Scientist: What surface does this minibinder cover on its target, the DUF4198 domain-containing protein from Hymenobacteraceae?

Colleague: It covers a short strand and neighboring loops, with two tryptophans and an acidic patch to one side. The structures are modeled, so every effect on binding is a prediction.

Scientist: The target sequence is: MRLSKFIMLLSSLLLLETAAYAHALWIETTATGKAGQAHQVKVFYGEFELNNLEPIEKWYADVKTFKLWLTHPNGQQEQITVTPAQDHFTATFTPKTAGQYQLHVNHLTGEVAGTTVYEFNSSATVAVGSEKVNKPVITASKTLTLQLPDTKTPQVKKPLTVNSFYPDGAAKELEITVMSPAGWQRKVNSGTQGQATFTPEWSGKYLLEAQHKENTTGERNGKPYQSIYKISTLQVVVK

The 66-residue starting binder is: MPAMTSEELVENLQLNKRYRWIAERLSRAQIEAAYQAVVAANGGNLDLSEEDYRQFLERAERLARQ

Computed backbone of the complex, before any changes:
């Protein structure tokens, strides 16, 4: 077998193993808010590029029981009540002070699929007040997180940096899929410093998705597992 | 968007779950021809708009369904 055929076979196997059919959970919200005004949040589950939103009763395992957390500028965390719709959840919060607010979902499913447990994660930052815009984002991450380095509005044709990290440091050499509004996609890598860069070519909603299989053993609801498959998202709106 | 090579066009179709089946049915030359048809319709401008790229996908899909 020639080397090129061997490489193609390995690439096909890797695509199958990367769960090309896996769903993701993502938070949708406006990146800026106003003190004293209700700020709207939506949580979706599906495949962004397929527009494949299923009734929440059909979401994988117990994903529909996720909890939505808000971290205030002072670091205080609170759980936000989510309200089911047919194929997504809605939530609101009313910021009282200026600063950076951070939304996150960190959901480890109760089901063991074979020897793997799935963990669905998403984050979003909401900047409130003009004096807090353009400051470095402070994270309340408890898991693999994708985040913009500041709260500046991403712009068409301008390079955009995306940080990837765990609570204890950079998530290095992570492959991040950038999904554009129109079906164009690319993979970027977080490199040695947990930073990936791409240039958005069009305005609109992008979804950034990273997947990482962590080899770790444990038990979930009486069943052993040998790995946690983490799926982390960040919605980016480009102007 | 910057000009794409035929390799990049194929890889991009393979990445998108909605359009991956097109890369399995069309030759690289057919995919490139669909792309060049959109470039030509855009006056030879390689800086495609979002709508231009959607039209590339539609052309490629029609070819794959034949």
């Amino acid at each position: 077998m020639r080397l090129s055929k061997f490489i193609m076979l390995l690439s096909s196997l890797l695509l199958l193993e990367t769960a090309a059919y896996a769903h993701a959970l993502w938070i949708e919200t406006t990146a800026t808010g106003k003190a004293g005004q209700a700020h709207q949040v939506k949580v979706f589950y599906g495949e962004f590029e397929l527009n494949n939103l299923e009734p929440i009763e059909k979401w994988y395992a117990d994903v529909k029981t996720f909890k939505l957390w808000l971290t205030h500028p002072n670091g205080q965390q609170e759980q936000i009540t989510v309200t089911p719709a047919q194929d997504h959840f809605t939530a609101t919060f009313t910021p009282k002070t200026a600063g950076q607010y951070q939304l996150h979902v960190n959901h480890l499913t109760g089901e063991v699929a074979g020897t793997t447990v799935y963990e669905f994660n998403s984050s979003a930052t909401v900047a409130v007040g003009s004096e807090k815009v353009n400051k470095p984002v402070i994270t309340a991450s408890k898991t693999l997180t994708l985040q913009l380095p500041d709260t500046k509005t991403p712009q068409v044709k301008k390079p955009l940096t995306v940080n990837s990290f765990y609570p204890d440091g950079a998530a290095k050499e992570l492959e991040i899929t950038v999904m554009s509004p129109a079906g164009w996609q690319r993979k970027v890598n977080s490199g040695t410093q947990g930073q990936a860069t791409f240039t958005p070519e069009w305005s609109g909603k992008y979804l950034l998705e990273a997947q990482h299989k962590e080899n770790t053993t444990g038990e979930r609801n009486g069943k052993p597992y040998q790995s946690i498959y983490k799926i982390s998202t960040l919605q980016v709106v480009v102007k | 968007m910057p000009a794409m090579t035929s390799e990049e066009l194929v890889e991009n179709l393979q990445l998108n779950k909605r359009y991956r089946w097109i890369a399995e049915r069309l030759s690289r030359a057919q995919i490139e021809a669909a792309y060049q048809a959109v470039v030509a319709a855009n006056g030879g401008n390689l800086d495609l708009s979002e709508e231009d790229y959607r039209q590339f996908l539609e052309r490629a899909e029609r070819l794959a369904r034949q």

What happens with Asn12Gln, Leu15Val and Arg54Ser in the binder?

Colleague: Asn12, in the first helix, lies against target Trp184 and Gln185 and hydrogen-bonds to the latter's backbone. Leu15 rests on target Gln185 and Lys187, and Arg54, in the fourth helix, on target Ala182. The mutant scores far below the start and has no reliable placement. All three edits alter contacts, so none can be singled out.

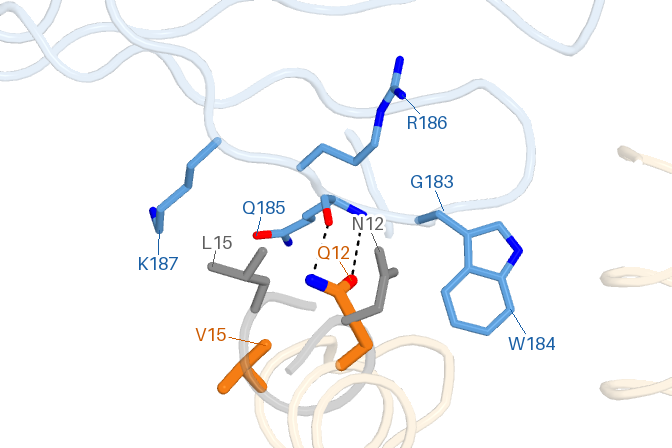
Asn12Gln and Leu15Val near target Trp184, Gln185 and Lys187, with old side chains gray, new ones orange and target residues blue. Here and below, any dashes link polar atoms that lie close in one sampled model; only those that persist from model to model count as bonds in the text.

Scientist: What about Lys17Arg, Arg20Ile and Tyr53Phe?

Colleague: Loop residue Lys17 hydrogen-bonds to the target's Ala22 backbone, forms a salt bridge with its Glu47 and touches its Glu49. Arg20 has no steady contact, while Tyr53 lies against target Trp184 and Trp202. This combination is expected to reduce affinity, and its pose is uncertain. Keeping the charge at 17 and the ring at 53 may not preserve the fit, though Arg20Ile could also matter.

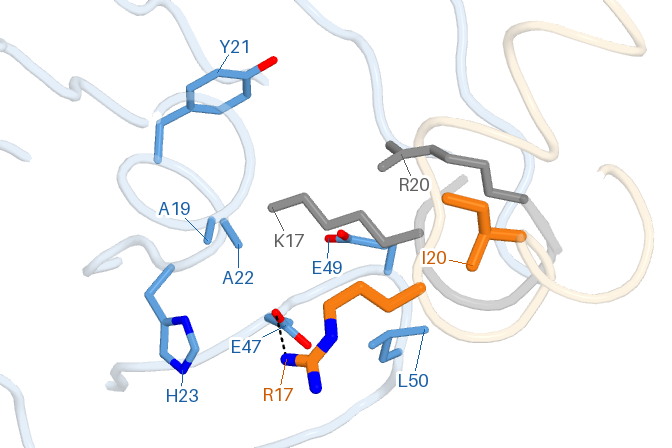
Lys17Arg and Arg20Ile, with target Ala22, Glu47 and Glu49.

Scientist: And Gln14Glu with Glu50Ala?

Colleague: Gln14 makes no lasting contact; Glu50, in the fourth helix, touches target Ala182 and Trp202. The pair scores above the start and becomes the working design. Ala50 keeps the Trp202 contact, and Glu14 stays off the target. A small nonpolar group may suit that ring better than a carboxylate, but neither edit is isolated.

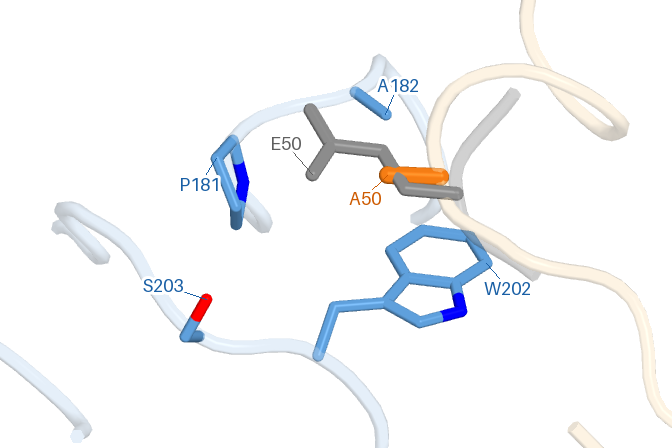
Glu50Ala beside target Ala182 and Trp202.

Scientist: What does Asn12Ser do?

Colleague: It shortens the side chain meeting target Trp184 and Gln185. The edit is expected to enhance affinity and joins the working design. Ser12 keeps the hydrogen bond to the Gln185 backbone without the other contacts. Binder Tyr53 gains target Ala182, while Pro2 loses target Glu201 and Arg54 loses a hydrogen bond to the target's Pro181 backbone. Serine perhaps supplies the useful bond with less crowding.

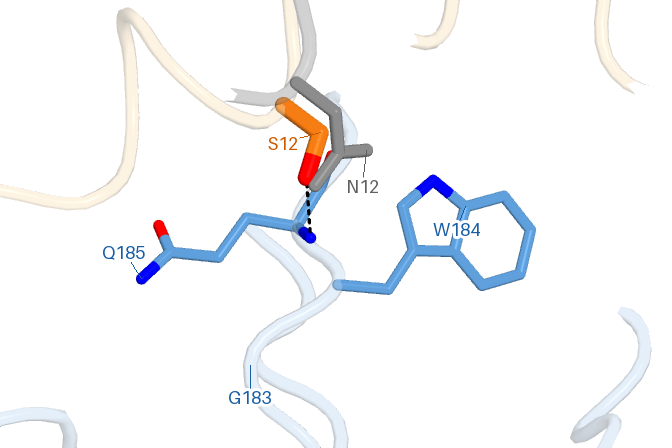
Asn12Ser next to target Gly183, Trp184 and Gln185.

Scientist: How does Glu51Asp fare?

Colleague: Glu51 sits in the fourth helix without a regular target partner. The mutant scores level with the working design and is not kept. Aspartate retains the charge and likewise contacts nothing steadily.

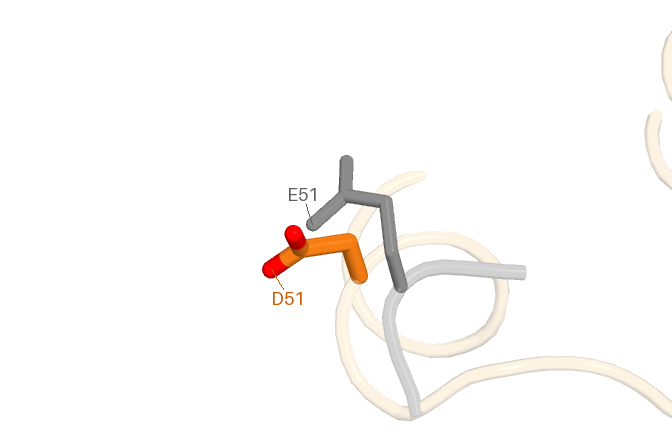
Glu51Asp, with no target residue close enough to show.

Scientist: Suppose we combine Met1Trp, Met4Trp and Ser12Glu?

Colleague: Both methionines, in the opening loop, lean on target Trp184, and Met1 also reaches target Glu201. Ser12 holds its backbone hydrogen bond. These edits are expected to reduce affinity sharply, and no dependable pose emerges. Rigid rings may fit poorly where flexible methionines do well, and glutamate normally cannot donate a side-chain hydrogen bond as serine can.

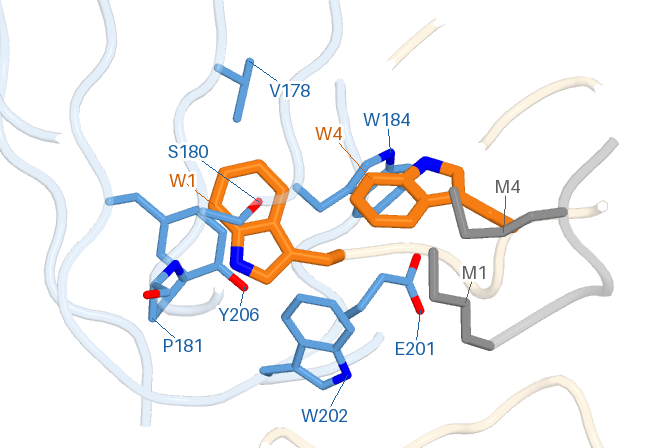
Met1Trp and Met4Trp overlaid on the working design's pose, near target Trp184, Glu201 and Trp202.

Scientist: What about Ala33Gly?

Colleague: Ala33 is in the third helix, away from the target. Predicted affinity is essentially unchanged, so alanine stays. Glycine makes no contact either, and its usual cost to a helix does not show here.

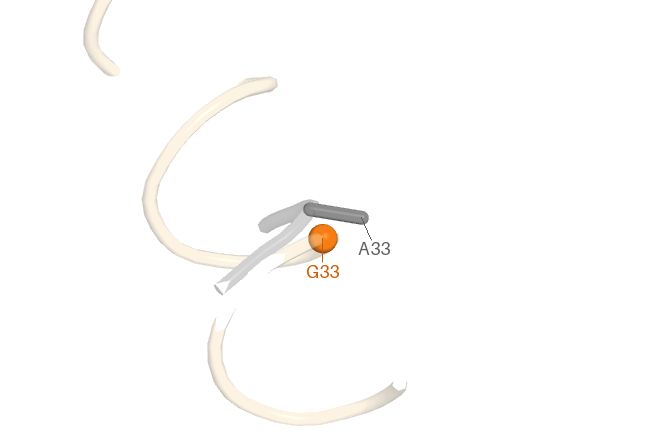
Ala33Gly, with no target residues in range.

Scientist: And Leu15Phe?

Colleague: Leu15 now spans target Gln185, Arg186 and Lys187. With phenylalanine, the mutant scores far below the working design. The ring touches the same residues, but binder Ser12 loses its hydrogen bond to target Gln185. Leucine's particular shape may seat the helix so that this bond can form.

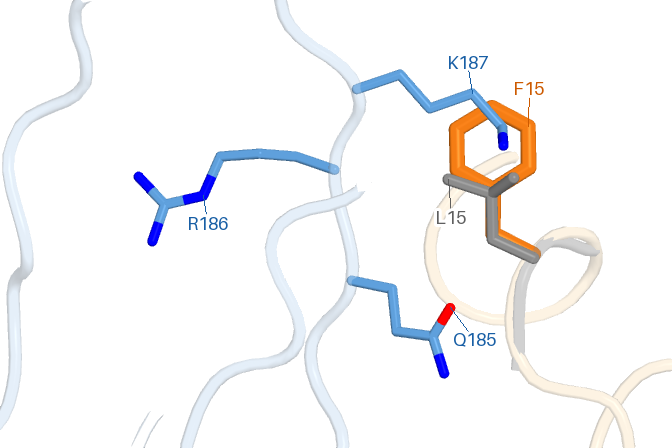
Leu15Phe against target Gln185, Arg186 and Lys187.

Scientist: What comes of Arg25Lys?

Colleague: Arg25, in the second helix, has no persistent target contact. The edit is expected to leave affinity about the same and is set aside. Lysine preserves the charge and also stays clear of the interface.

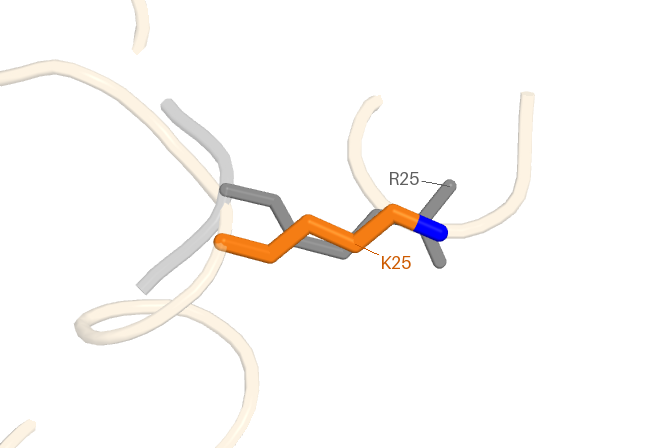
Arg25Lys, with no target residue nearby.

Scientist: How about Glu11Ser with Leu15Ala?

Colleague: Glu11, in the first helix, only grazes target Lys187, beside Leu15's stretch of strand. A large drop in affinity is expected. Ser11 has no steady contact, Ala15 just brushes target Gln185, and Ser12 again loses its hydrogen bond. That fits leucine helping to seat the helix, although Glu11Ser may contribute.

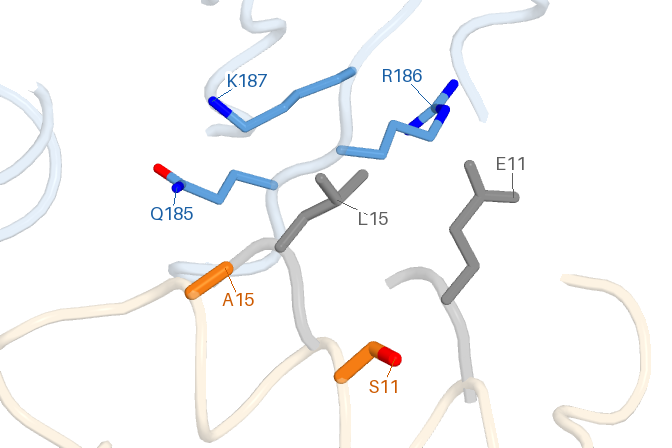
Leu15Ala and Glu11Ser beside target Gln185, Arg186 and Lys187.

Scientist: What happens with Ser49Ile?

Colleague: Ser49, in the loop before the fourth helix, lightly touches target Trp202. The mutant scores far below the working design, with no trustworthy pose. So light a contact does not explain that. Serine often caps the start of a helix, and isoleucine might disturb the loop where binder Leu48 makes a backbone hydrogen bond to Trp202.

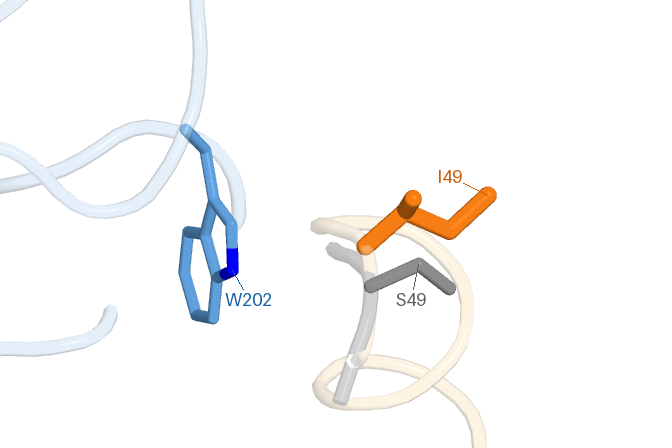
Ser49Ile beside target Trp202.

Scientist: And Met4Ala with Glu11Leu?

Colleague: Met4 covers part of target Trp184, and Glu11 skims target Lys187. Together the edits are expected to reduce affinity greatly, leaving the binder's placement unresolved. Alanine may be too short to reach the ring, but the lost charge at 11 could matter too.

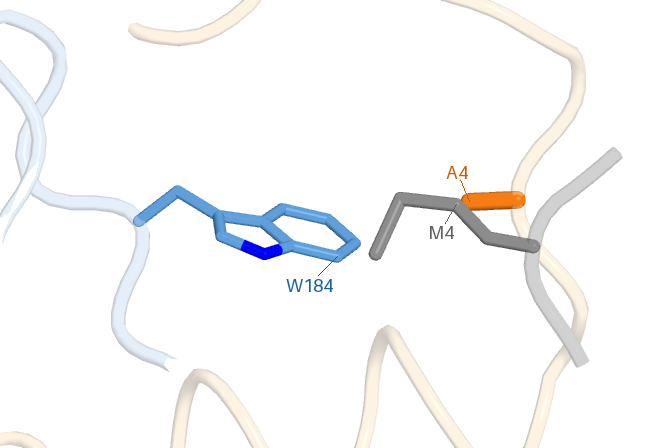
Met4Ala next to target Trp184.

Scientist: What about Pro2Ala together with Ala33Gly?

Colleague: Neither Pro2, in the opening loop, nor Ala33 holds a steady contact in the working design. The mutant scores about the same and is not carried forward. The replacements find no partners either, which probably explains the tolerance.

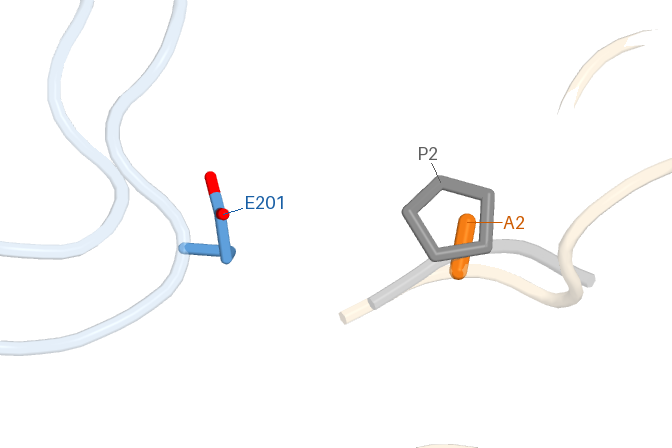
Pro2Ala near target Glu201.

Scientist: How do Leu46Ala, Ala60Val and Arg62Ala fare?

Colleague: Leu46 is in a loop and the others are in the fourth helix, all without stable target contacts. The trio scores above the working design and replaces it. The new side chains make no steady contacts either. Binder Tyr53 loses target Ala182, and Asp47 comes near the like-charged target Glu201, so the contacts do not explain the gain.

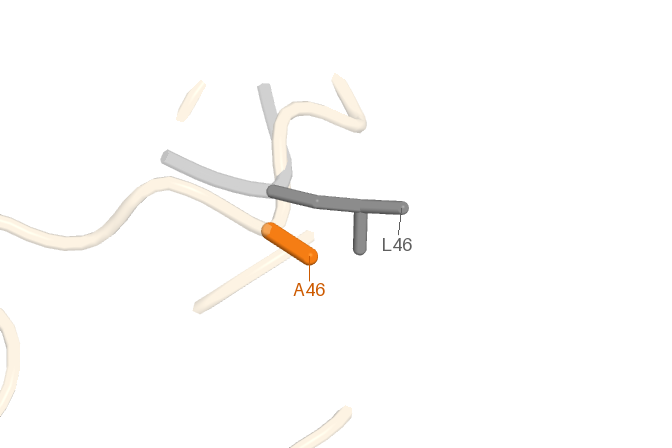
Leu46Ala, with no target residue near enough to draw.

Scientist: What about Ser12Gln with Asn16Asp?

Colleague: Ser12 bonds to the target's Gln185 backbone. Loop residue Asn16 hydrogen-bonds to its Gly183 backbone and touches its Glu49 and Gln185. This pair is expected to reduce affinity. The pose shifts: Gln12 keeps the bond and adds target Trp184, but Asp16 only brushes target Leu50, Gly183 and Gln185. Binder Pro2 gains target Trp184 and Glu201, while Met1 loses Glu201, Met4 loses Trp184 and Leu15 loses target Arg186. Aspartate lacks asparagine's amide donor and may be repelled by Glu49, though the longer Gln12 could also drive the shift.

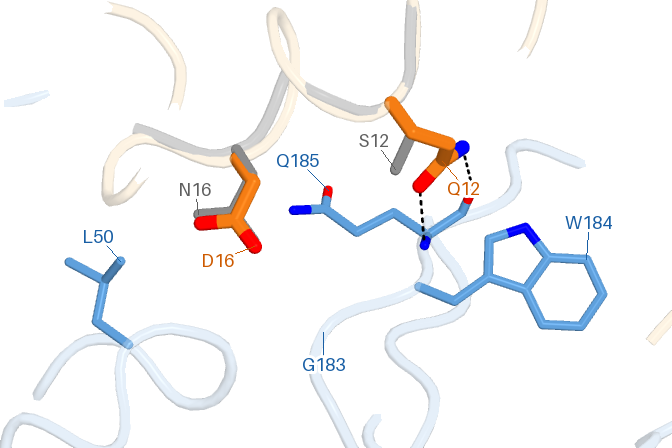
Ser12Gln and Asn16Asp near target Leu50, Gly183, Trp184 and Gln185, with the earlier binder overlaid on the new pose.

Scientist: And Met1Gly with Asn16Phe?

Colleague: Met1 lies against target Trp184, Glu201 and Trp202, and Asn16 has its bond to target Gly183. The mutant scores far below the working design and cannot be placed with confidence. Glycine removes a side chain from the tryptophans, and phenylalanine cannot make asparagine's hydrogen bond; either could be responsible.

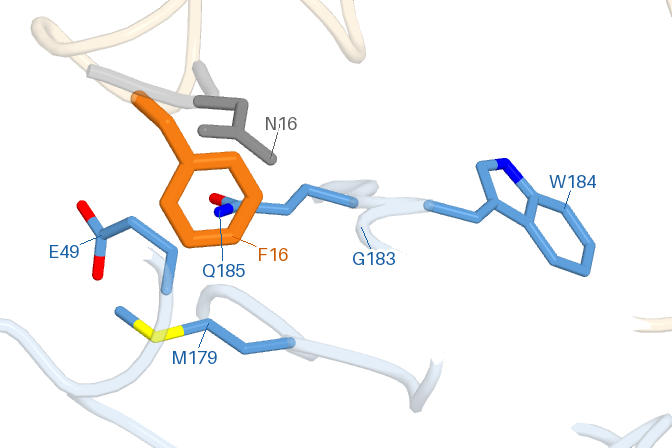
Met1Gly's partner edit, Asn16Phe, overlaid on the working design's pose near target Glu49, Gly183 and Gln185.

Scientist: Which design is best overall?

Colleague: The one carrying Asn12Ser, Gln14Glu, Leu46Ala, Glu50Ala, Ala60Val and Arg62Ala. It scores far above the start, with a confidently predicted interface.

Its sequence is: MPAMTSEELVESLELNKRYRWIAERLSRAQIEAAYQAVVAANGGNADLSAEDYRQFLERVEALARQ

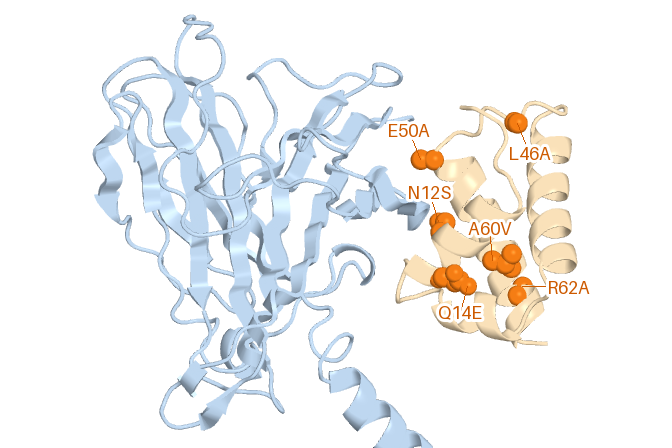
The final complex, with the target pale blue, the binder pale orange and side chains that differ from the start as orange spheres.

Scientist: So what does this target want from a binder?

Colleague: The predictions favor small polar side chains that bond to the target strand's backbone, Ser12 to Gln185 and Asn16 to Gly183, with Leu15 lying along that strand. Around target Trp184 and Trp202, they favor flexible Met1 and Met4, aromatic Tyr53 and small Ala50, alongside Leu48's backbone hydrogen bond. The best design also pairs Lys17 with target Glu47 and Glu49, and Asp47 with target Lys157.

The clearest things to avoid are phenylalanine at binder position 15 and isoleucine at 49, each predicted to be very costly alone. Shrinking Leu15, replacing the methionines or losing Asn16's amide also looks unfavorable, though that evidence comes only from combined edits.